# Reading a Nanobody Interface on a BON Domain Protein

A phenylalanine stands at the center of this site, with a second one right beside it on the same helix. Aromatic rings like these give a binder a broad, greasy surface to press against, but they offer no charge and no side-chain hydrogen bond. The polar partners must come from the residues around them. The target is a BON domain protein from Roseimaritima, and the stretch shown may be one domain of a longer protein.

Target sequence: MQRPDEILARVDSALKTHPHLRRVLVKSQHQEDRVVLSGSVDTFFLKQMAQEAVRDIPGVDEIDNQLSVDYLP

The binder is a nanobody, a single antibody domain that reaches its target mainly through three loops, CDR1, CDR2 and CDR3. Its residues are numbered sequentially along the chain shown, not by an antibody scheme.

Starting nanobody: QVKLEESGGGLVQAGGSLRLSCAASGRTSSIDIMGWFRQTPGKERELVAAIITISGTTHYADSVKGRFTISRDNAKSTVYLQMNSLKPEDTAVYYCAAVNEDFTQEYWGPGTQVTVSS

A model of the two together, with the target as the first chain:
């Protein structure tokens, strides 16, 4: 059982080094047994890419994807 | 505008293979990533595979790794999804999707049904 802060550090590192997510502010929190993603992205494609990038990280079991999709005018 | 059209869906027995194609037309030079999503009734579309057009870098959902392969042609206007070792749980509508380089515009095809029977 890994500590929540160790899991979040790996999630944060993966998001910051991801070639398409590092320019987008995605916040992560650990609540109960899940990683909560929040913030705003411009496309549904990017919202789902963020979720799958986080899902591959060791220690991440459940994801609550709360990213909002705010299409540009 | 960018238009995406899928082809290659259909009915196949478990263990079989299908190859999906997605042809992109219109202002395709602005497209940075293309990919495949799938959707079953009552669920959100889930990412299956994606390819970055300029580098060829690929990403796969864990549930399809080792069985599905995304690729593109040299003209960079068509992507393929080779689906091998198909399982009944792969049954879904498969959508082609594309995004521009700054991820501010996304495009979707109408979808193609894939049905895997036991």
């Amino acid at each position: 059982m890994q500590r929540p802060d160790e899991i979040l550090a790996r999630v944060d590192s993966a998001l910051k080094t991801h070639p398409h997510l590092r320019r987008v502010l995605v916040k992560s929190q650990h609540q109960e047994d899940r990683v909560v993603l929040s913030g705003s992205v411009d496309t549904f494609f990017l919202k789902q890419m963020a979720q799958e990038a986080v899902r591959d990280i060791p220690g991440v079991d459940e994801i609550d994807n709360q990213l909002s999709v705010d299409y540009l005018p | 505008q960018v238009k995406l059209e899928e082809s290659g869906g259909g009915l196949v027995q478990a263990g079989g293979s299908l190859r999906l194609s997605c042809a992109a037309s219109g202002r395709t030079s602005s497209i940075d990533i293309m990919g495949w999503f799938r959707q079953t009734p009552g669920k959100e579309r889930e990412l299956v595979a994606a390819i970055i057009t300029i580098s060829g870098t690929t990403h796969y959902a864990d549930s399809v790794k080792g069985r599905f392969t995304i690729s593109r042609d040299n003209a960079k206007s068509t992507v393929y999804l080779q689906m091998n070792s198909l399982k009944p749980e792969d049954t879904a509508v498969y959508y082609c999707a594309a995004v521009n380089e700054d991820f501010t515009q996304e495009y979707w095809g109408p979808g193609t049904q894939v049905t895997v029977s036991s």

Every structure and every binding outcome described here is a computer prediction; none was measured.

## The site and the starting contacts

The two phenylalanines are F44 and F45 of the target. Around them lie L46, Q48, M49, E52 and D56 on helices, and H20, T43, Y71 and L72 in loops. In the starting nanobody, I33, A50, A97 and V99 pack on F45, while the framework residues F37 and W108 cover F44. F103 reaches H20, L46 and M49. E106 hydrogen-bonds to the backbone of F44 and F45 and to Y71. At the edge, the binder's K65 forms a salt bridge with the target's D56.

Each design below changes the incumbent, meaning the best design so far. A substitution is carried forward only if its design takes that place.

## CDR1 beside F45

The first design makes the substitution G35S in CDR1. It ranks lower than the starting nanobody, which stays the incumbent. G35 only grazes the target's F45, and the pose with S35 is too uncertain for its contacts to be read. One plausible reason is size: glycine has no side chain, and even a small one may crowd this spot.

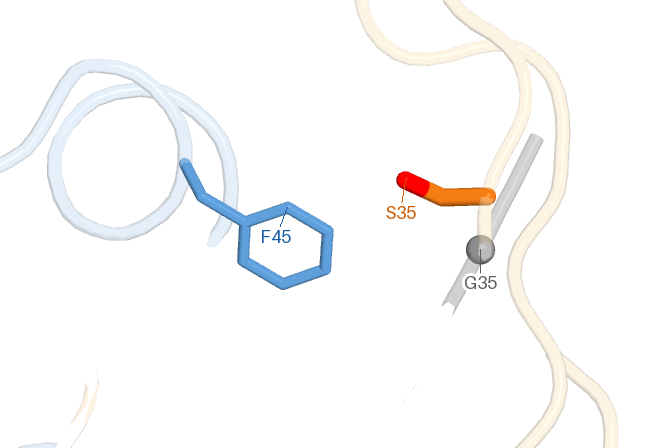
G35S in CDR1, with the target's F45; the old side chain is gray, the new one orange and the target blue. Throughout, dashed lines are the polar contacts of just the one model drawn; only those that persist from model to model count as bonds in the text.

The next design changes a neighbor in the same loop, I33P. Predicted affinity is higher, and P33 is carried forward. I33 packs on H20, F45 and M49, and P33 touches the same residues, so the direct contacts do not explain the gain. Nearby, A50 now packs on M49, I52 packs on H18 and H59 hydrogen-bonds to H18, while R45 loses its packing on F44. Proline is smaller than isoleucine, which may let the loop settle better here.

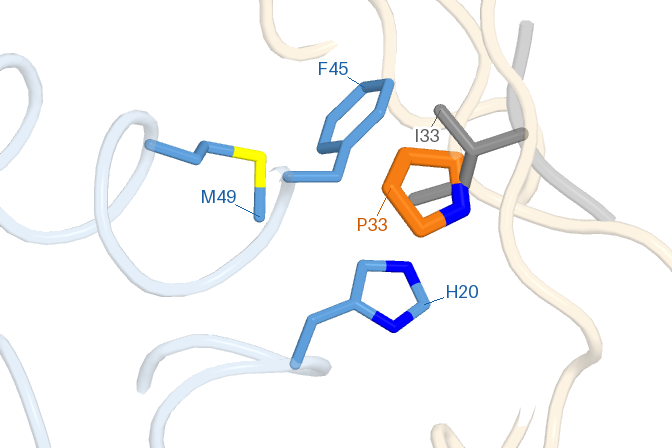
I33P in CDR1, with the target's H20, F45 and M49.

## CDR3 near T43 and H20

Two substitutions in CDR3 come together in the next design, F103G + E106D. It is predicted to improve binding and becomes the incumbent. In the previous design F103 packs on H20 and L46; G103 merely brushes D42, T43 and L46. At 106 the shorter acid still hydrogen-bonds to the backbone of F44 and F45. It gains a hydrogen bond to T43 and packing on F45, but gives up the hydrogen bond to Y71 and the packing on F44. V99 also picks up L46. The retained negative charge may help preserve the backbone hydrogen bonds, but the pair does not show which substitution brings the gain.

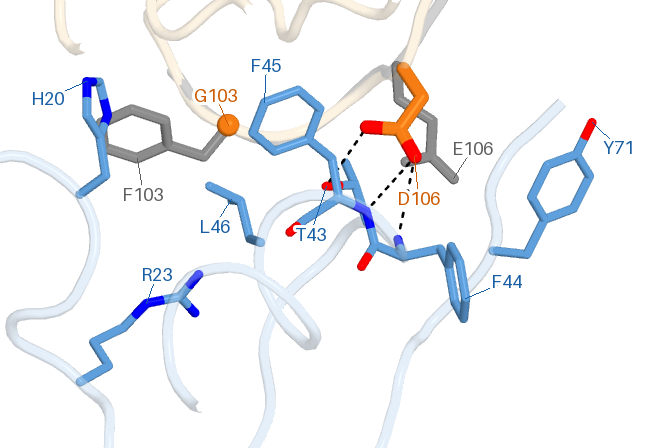
F103G + E106D in CDR3, with the target's H20, R23, T43, F44, F45, L46 and Y71.

E101A, also in CDR3, removes a charged side chain. The design ranks level with the incumbent, which is kept. E101 comes only loosely near H20, and A101 has no steady contact with the target. With so little interaction to lose, a flat result is unsurprising.

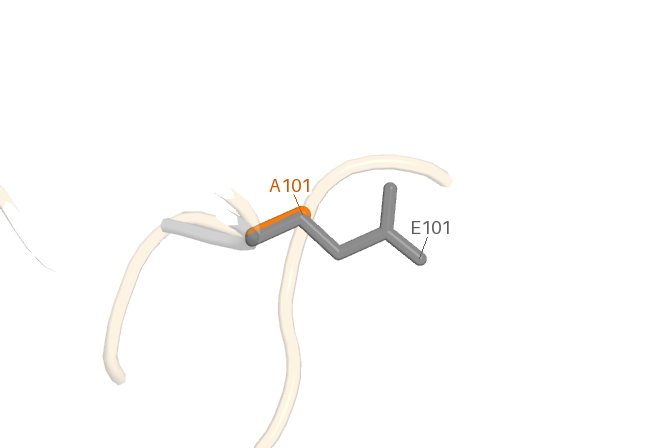
E101A in CDR3, where no target residue is close enough to be drawn.

## CDR2 near H18 and D56

In CDR2, the next design carries T58D + H59N. Predicted affinity is about the same, and neither substitution is kept. T58 skims the target's D56, and D58 has no steady contact. H59 hydrogen-bonds to H18 and packs on M49 and A53. N59 turns instead to the target's E52 and D56, packing on E52 and hydrogen-bonding to D56 and to the backbone of E52 and A53. Farther away, D106 loses its hydrogen bond to T43. The gains and losses may simply offset each other.

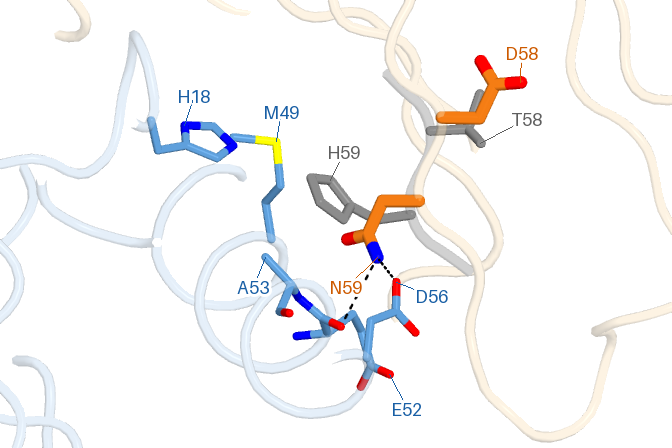
T58D + H59N in CDR2, with the target's H18, M49, E52, A53 and D56.

## CDR1 between H20 and F45

Back in CDR1, the next design combines D32E + G35V. It ranks far lower than the incumbent, which stays in place. D32 hydrogen-bonds to H20 and packs on it, while G35 lies against F45 with almost no contact. With both substitutions the pose is not predicted with confidence, so the new contacts cannot be described. Both side chains grow, and D32E does so without changing the charge, so size is a reasonable suspect; the pair cannot say at which position.

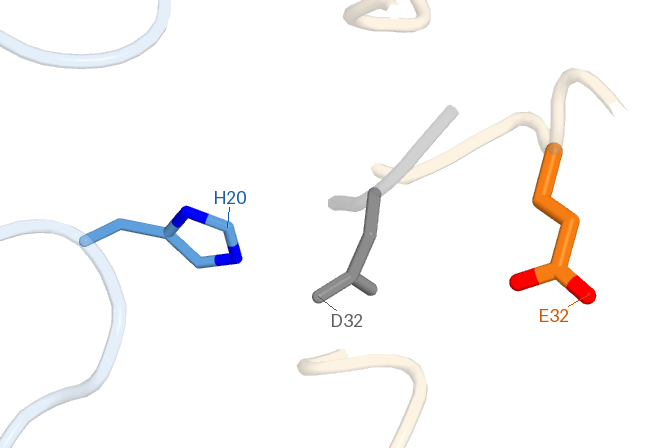
D32E in CDR1, laid onto the earlier design's pose, with the target's H20.

P33G then strips the side chain from position 33. The design performs about as well as the incumbent by prediction, and P33 stays. P33 packs on H20, F45, L46 and M49, whereas G33 only skirts H20 and F45. Elsewhere the backbone of L47 gains a hydrogen bond to Q48, I52 packs on P19 and V99 packs on H20. Against that, A50 loses M49, V99 loses L46 and D106 loses its hydrogen bond to T43. The neighbors' new contacts may make up for the missing side chain.

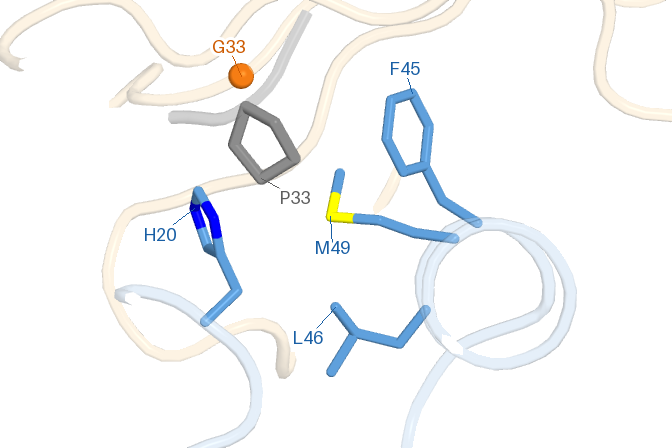
P33G in CDR1, with the target's H20, F45, L46 and M49.

## CDR3 across T43, F45 and Y71

The next substitution, V99L, lengthens a nonpolar side chain in CDR3. It is predicted to improve binding, and L99 is carried forward. V99 packs on F45 and L46; L99 keeps both and adds T43. The backbones of L47 and G103 gain hydrogen bonds to Q48 and T43, and T104 packs on L72. A50 loses M49, and D106 loses its hydrogen bond to T43. The longer side chain probably helps by covering more of this largely nonpolar patch.

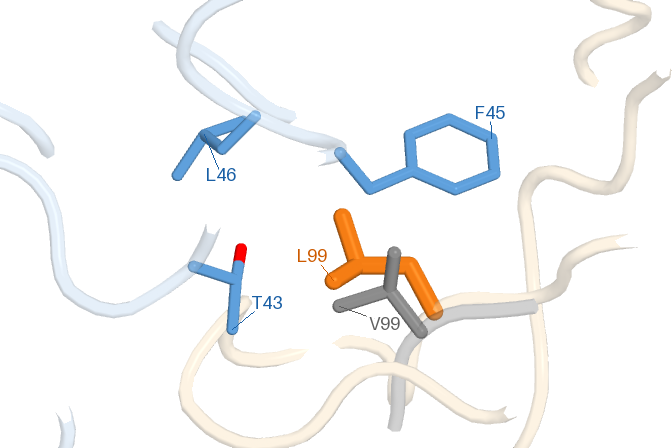
V99L in CDR3, with the target's T43, F45 and L46.

Q105E puts a negative charge into the same loop. Predicted affinity is essentially unchanged, and Q105 remains. Both side chains make only marginal contact with T43, so the added charge appears to have little to act on.

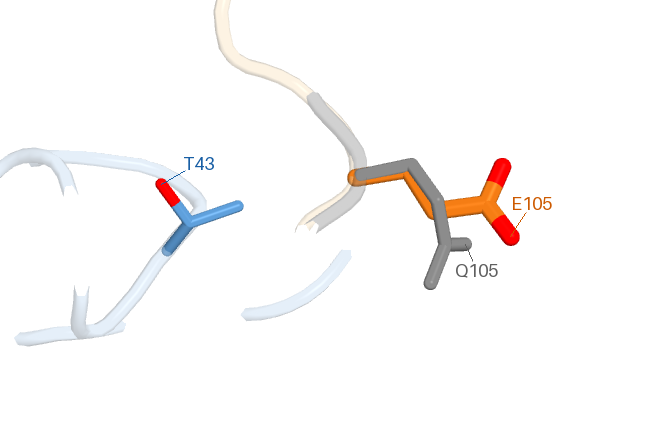
Q105E in CDR3, with the target's T43.

G35A + D106G spans CDR1 and CDR3. This design ranks far lower, and the incumbent stands. A35 does pack on F45, where G35 had only grazed it. D106, however, packs on T43, F45 and Y71 and hydrogen-bonds to Y71 and to the backbone of F44 and F45; G106 keeps no more than a faint touch on T43. The backbone hydrogen bonds from L47 and G103 disappear, as does H59's packing on M49. Glycine has no side chain to replace the lost hydrogen bonds, a likely part of the problem, although the pair leaves the share of G35A open.

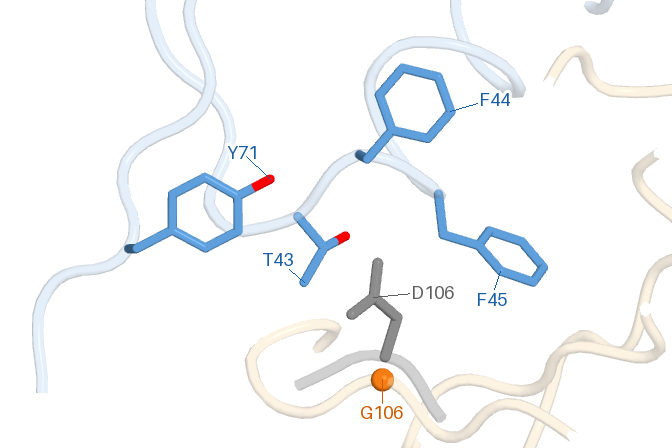
D106G in CDR3, from the design G35A + D106G, with the target's T43, F44, F45 and Y71.

A97P + D106Q changes CDR3 at both ends. Binding is predicted to be greatly impaired, and neither substitution is kept. P97 packs on F45 just as A97 does. Q106 packs on T43 and hydrogen-bonds to the backbone of F45, but loses the backbone of F44 and all contact with Y71. L47 loses its packing on M49 and its backbone hydrogen bond to Q48, and G103 loses its backbone hydrogen bond to T43. Glutamine is polar but uncharged, which may make it a weaker partner here; A97P could contribute too.

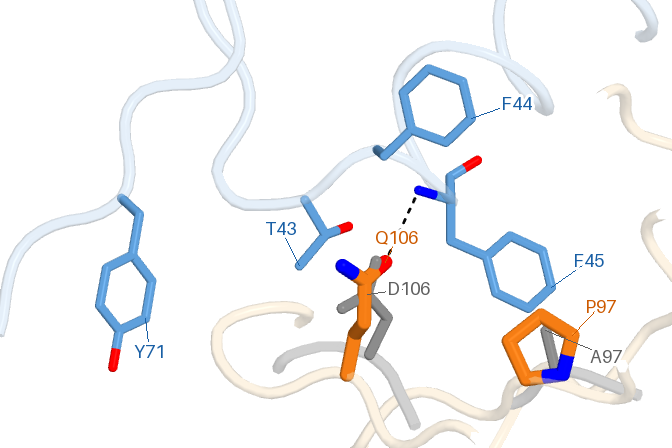
A97P + D106Q in CDR3, with the target's T43, F44, F45 and Y71.

## CDR2 beside H20

I52E + I54E replaces two greasy CDR2 side chains with acids. The design ranks higher, and both substitutions are carried forward. I52 packs on H18 and H20; the binder's new E52 gives up H18 but adds a hydrogen bond to H20. Neither I54 nor E54 has a steady contact. The backbone hydrogen bond to Q48 passes from L47 to R45, L47 stops packing on Q48, and D32 loses its hydrogen bond to H20. The binder's D62 also comes close to D56, an unfavorable pairing of like charges. An acid that can hydrogen-bond to histidine may explain the gain, but E54's share is unknown.

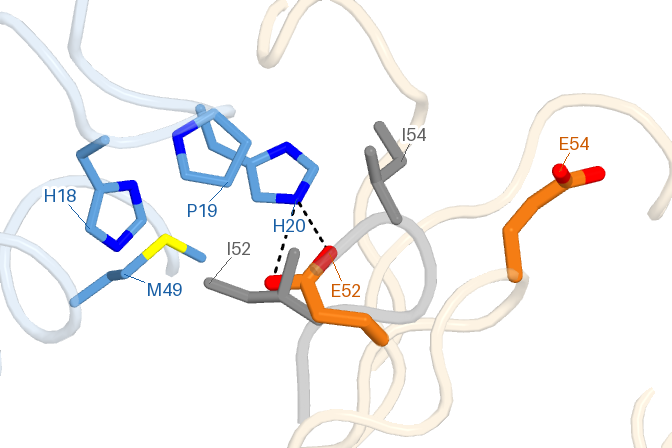
I52E + I54E in CDR2, with the target's H18, P19, H20 and M49.

E52D + L99K shortens that new acid and puts a positive charge in CDR3. Predicted affinity is far lower, and the incumbent is unchanged. D52 keeps the hydrogen bond to H20 but not the packing. K99 still packs on F45 and L46 but loses T43. L47's backbone regains its hydrogen bond to Q48, A50 packs on F45 and D106 hydrogen-bonds to T43, while R45 and G103 lose their backbone hydrogen bonds and D106 loses the one to Y71. A charged lysine against nonpolar F45 and L46 may be costly, though E52D is not ruled out.

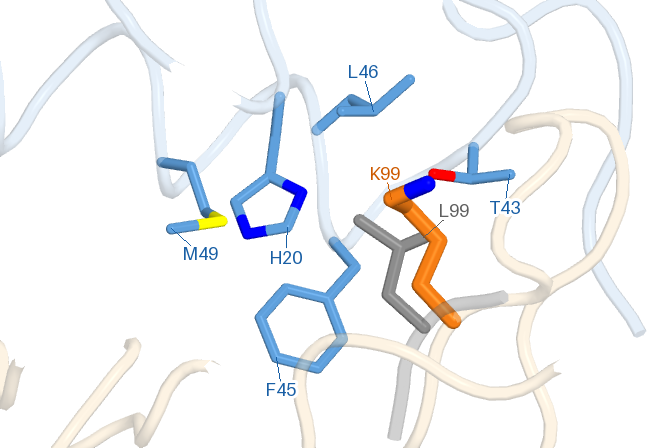
L99K in CDR3, from the design E52D + L99K, with the target's H20, T43, F45, L46 and M49.

## CDR3 and CDR1 around F45

L99T + D106I swaps the character of two CDR3 positions, one becoming more polar and the other nonpolar. The design falls far below the incumbent in the ranking, and nothing is carried forward. T99 has only slight contact with T43 and F45, and L46 is lost. I106 packs on T43, F44 and F45 but makes none of D106's hydrogen bonds. P33 trades H20 for L46, L47 packs on Q48 and A50 packs on F45, while D32 loses H20 and E44 loses F44. Isoleucine's side chain cannot hydrogen-bond, a probable handicap at 106, but the loss cannot be divided between the two positions.

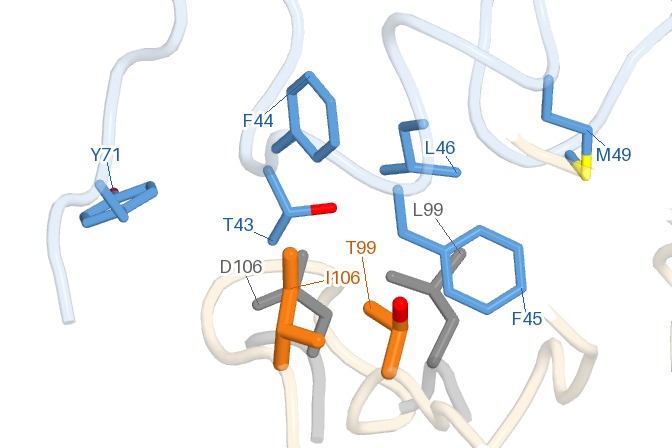
L99T + D106I in CDR3, with the target's T43, F44, F45, L46, M49 and Y71.

P33E tests a charged side chain in CDR1. It ranks lower, and P33 stays. E33 hydrogen-bonds to H18 and still packs on F45, but loses H20 and M49. D32 regains its hydrogen bond to H20, L47 packs on M49 and the binder's E52 packs on P19; yet E52 loses its hydrogen bond to H20, and G103 its backbone hydrogen bond to T43. A charge beside F45 is probably a poor match, and the new hydrogen bond does not appear to compensate.

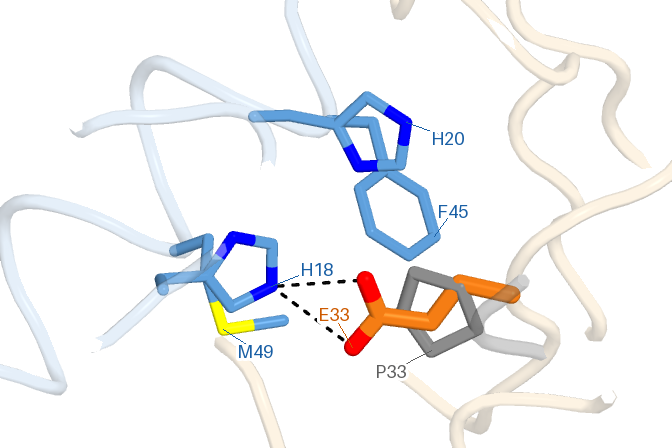
P33E in CDR1, with the target's H18, H20, F45 and M49.

D102Y + D106Y places two large aromatic side chains in CDR3. Binding is predicted to be severely impaired, and the incumbent holds. D102 is only loosely near R23, while D106 has the packing and hydrogen bonds already described. The new pose is too uncertain to read. Tyrosine is much bulkier than aspartate and lacks its charge, so either difference could matter, at either position.

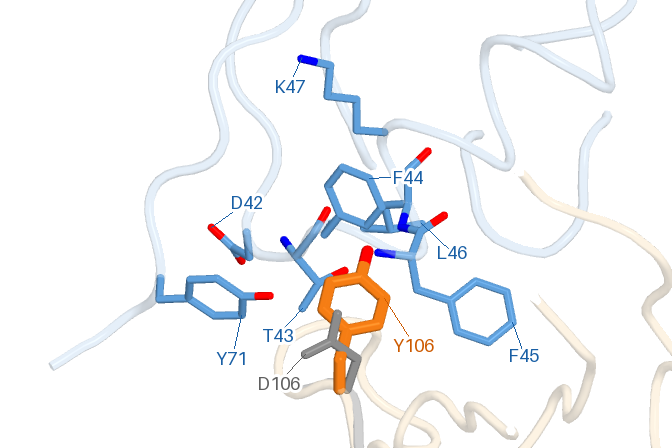
D106Y in CDR3, from the design D102Y + D106Y, laid onto the earlier design's pose, with the target's D42, T43, F44, F45, L46, K47 and Y71.

## What this target wants from a binder

The overall best is the design that introduced I52E + I54E. It also carries I33P, F103G, E106D and V99L, and its predicted affinity is far higher than that of the starting nanobody.

Final nanobody: QVKLEESGGGLVQAGGSLRLSCAASGRTSSIDPMGWFRQTPGKERELVAAIETESGTTHYADSVKGRFTISRDNAKSTVYLQMNSLKPEDTAVYYCAALNEDGTQDYWGPGTQVTVSS

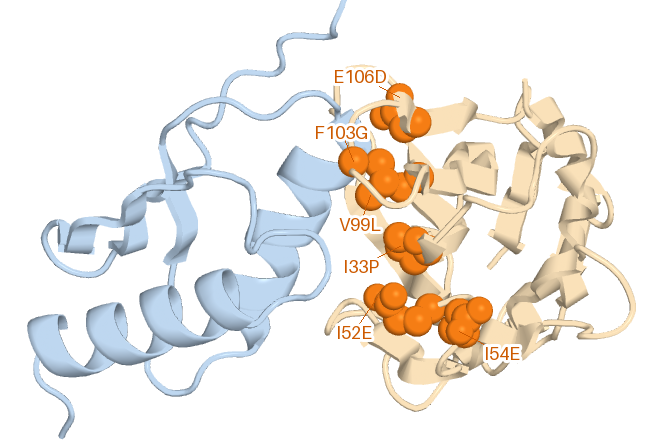
The whole final complex, with the target pale blue, the binder pale orange and the side chains that differ from the start shown as orange spheres.

The predictions favor nonpolar cover over F44 and F45, with hydrogen-bonding acids at its edges. Position 99 should be nonpolar and long enough to span T43, F45 and L46: leucine beats valine on its own, while lysine and threonine appear only in paired designs that rank far lower. Position 33 favors a compact, uncharged residue. Proline improves on isoleucine, glycine matches proline, and glutamate does worse.

Position 106 favors aspartate, which hydrogen-bonds to Y71 and to the backbone of F44 and F45. Glycine, glutamine, isoleucine and tyrosine all accompany large predicted losses there, though always beside a second substitution. The step from glutamate to aspartate was likewise never isolated from F103G.

Position 35 is best left as glycine. Serine alone ranks lower, and alanine and valine occur in much weaker pairs. In CDR2, glutamate at 52 is a promising partner for H20, with the caveat that it arrived together with I54E. Keeping aspartate at 32, also beside H20, is prudent rather than proven.

Positions 101 and 105 tolerate the changes tried, as does the pair 58 and 59, so they offer room for other aims. In the framework, it makes sense to keep F37 and W108 over F44 and K65 in its salt bridge with D56, although none of these was varied. What to avoid is charge pressed against F45, added bulk at 35, and the loss of the acid at 106.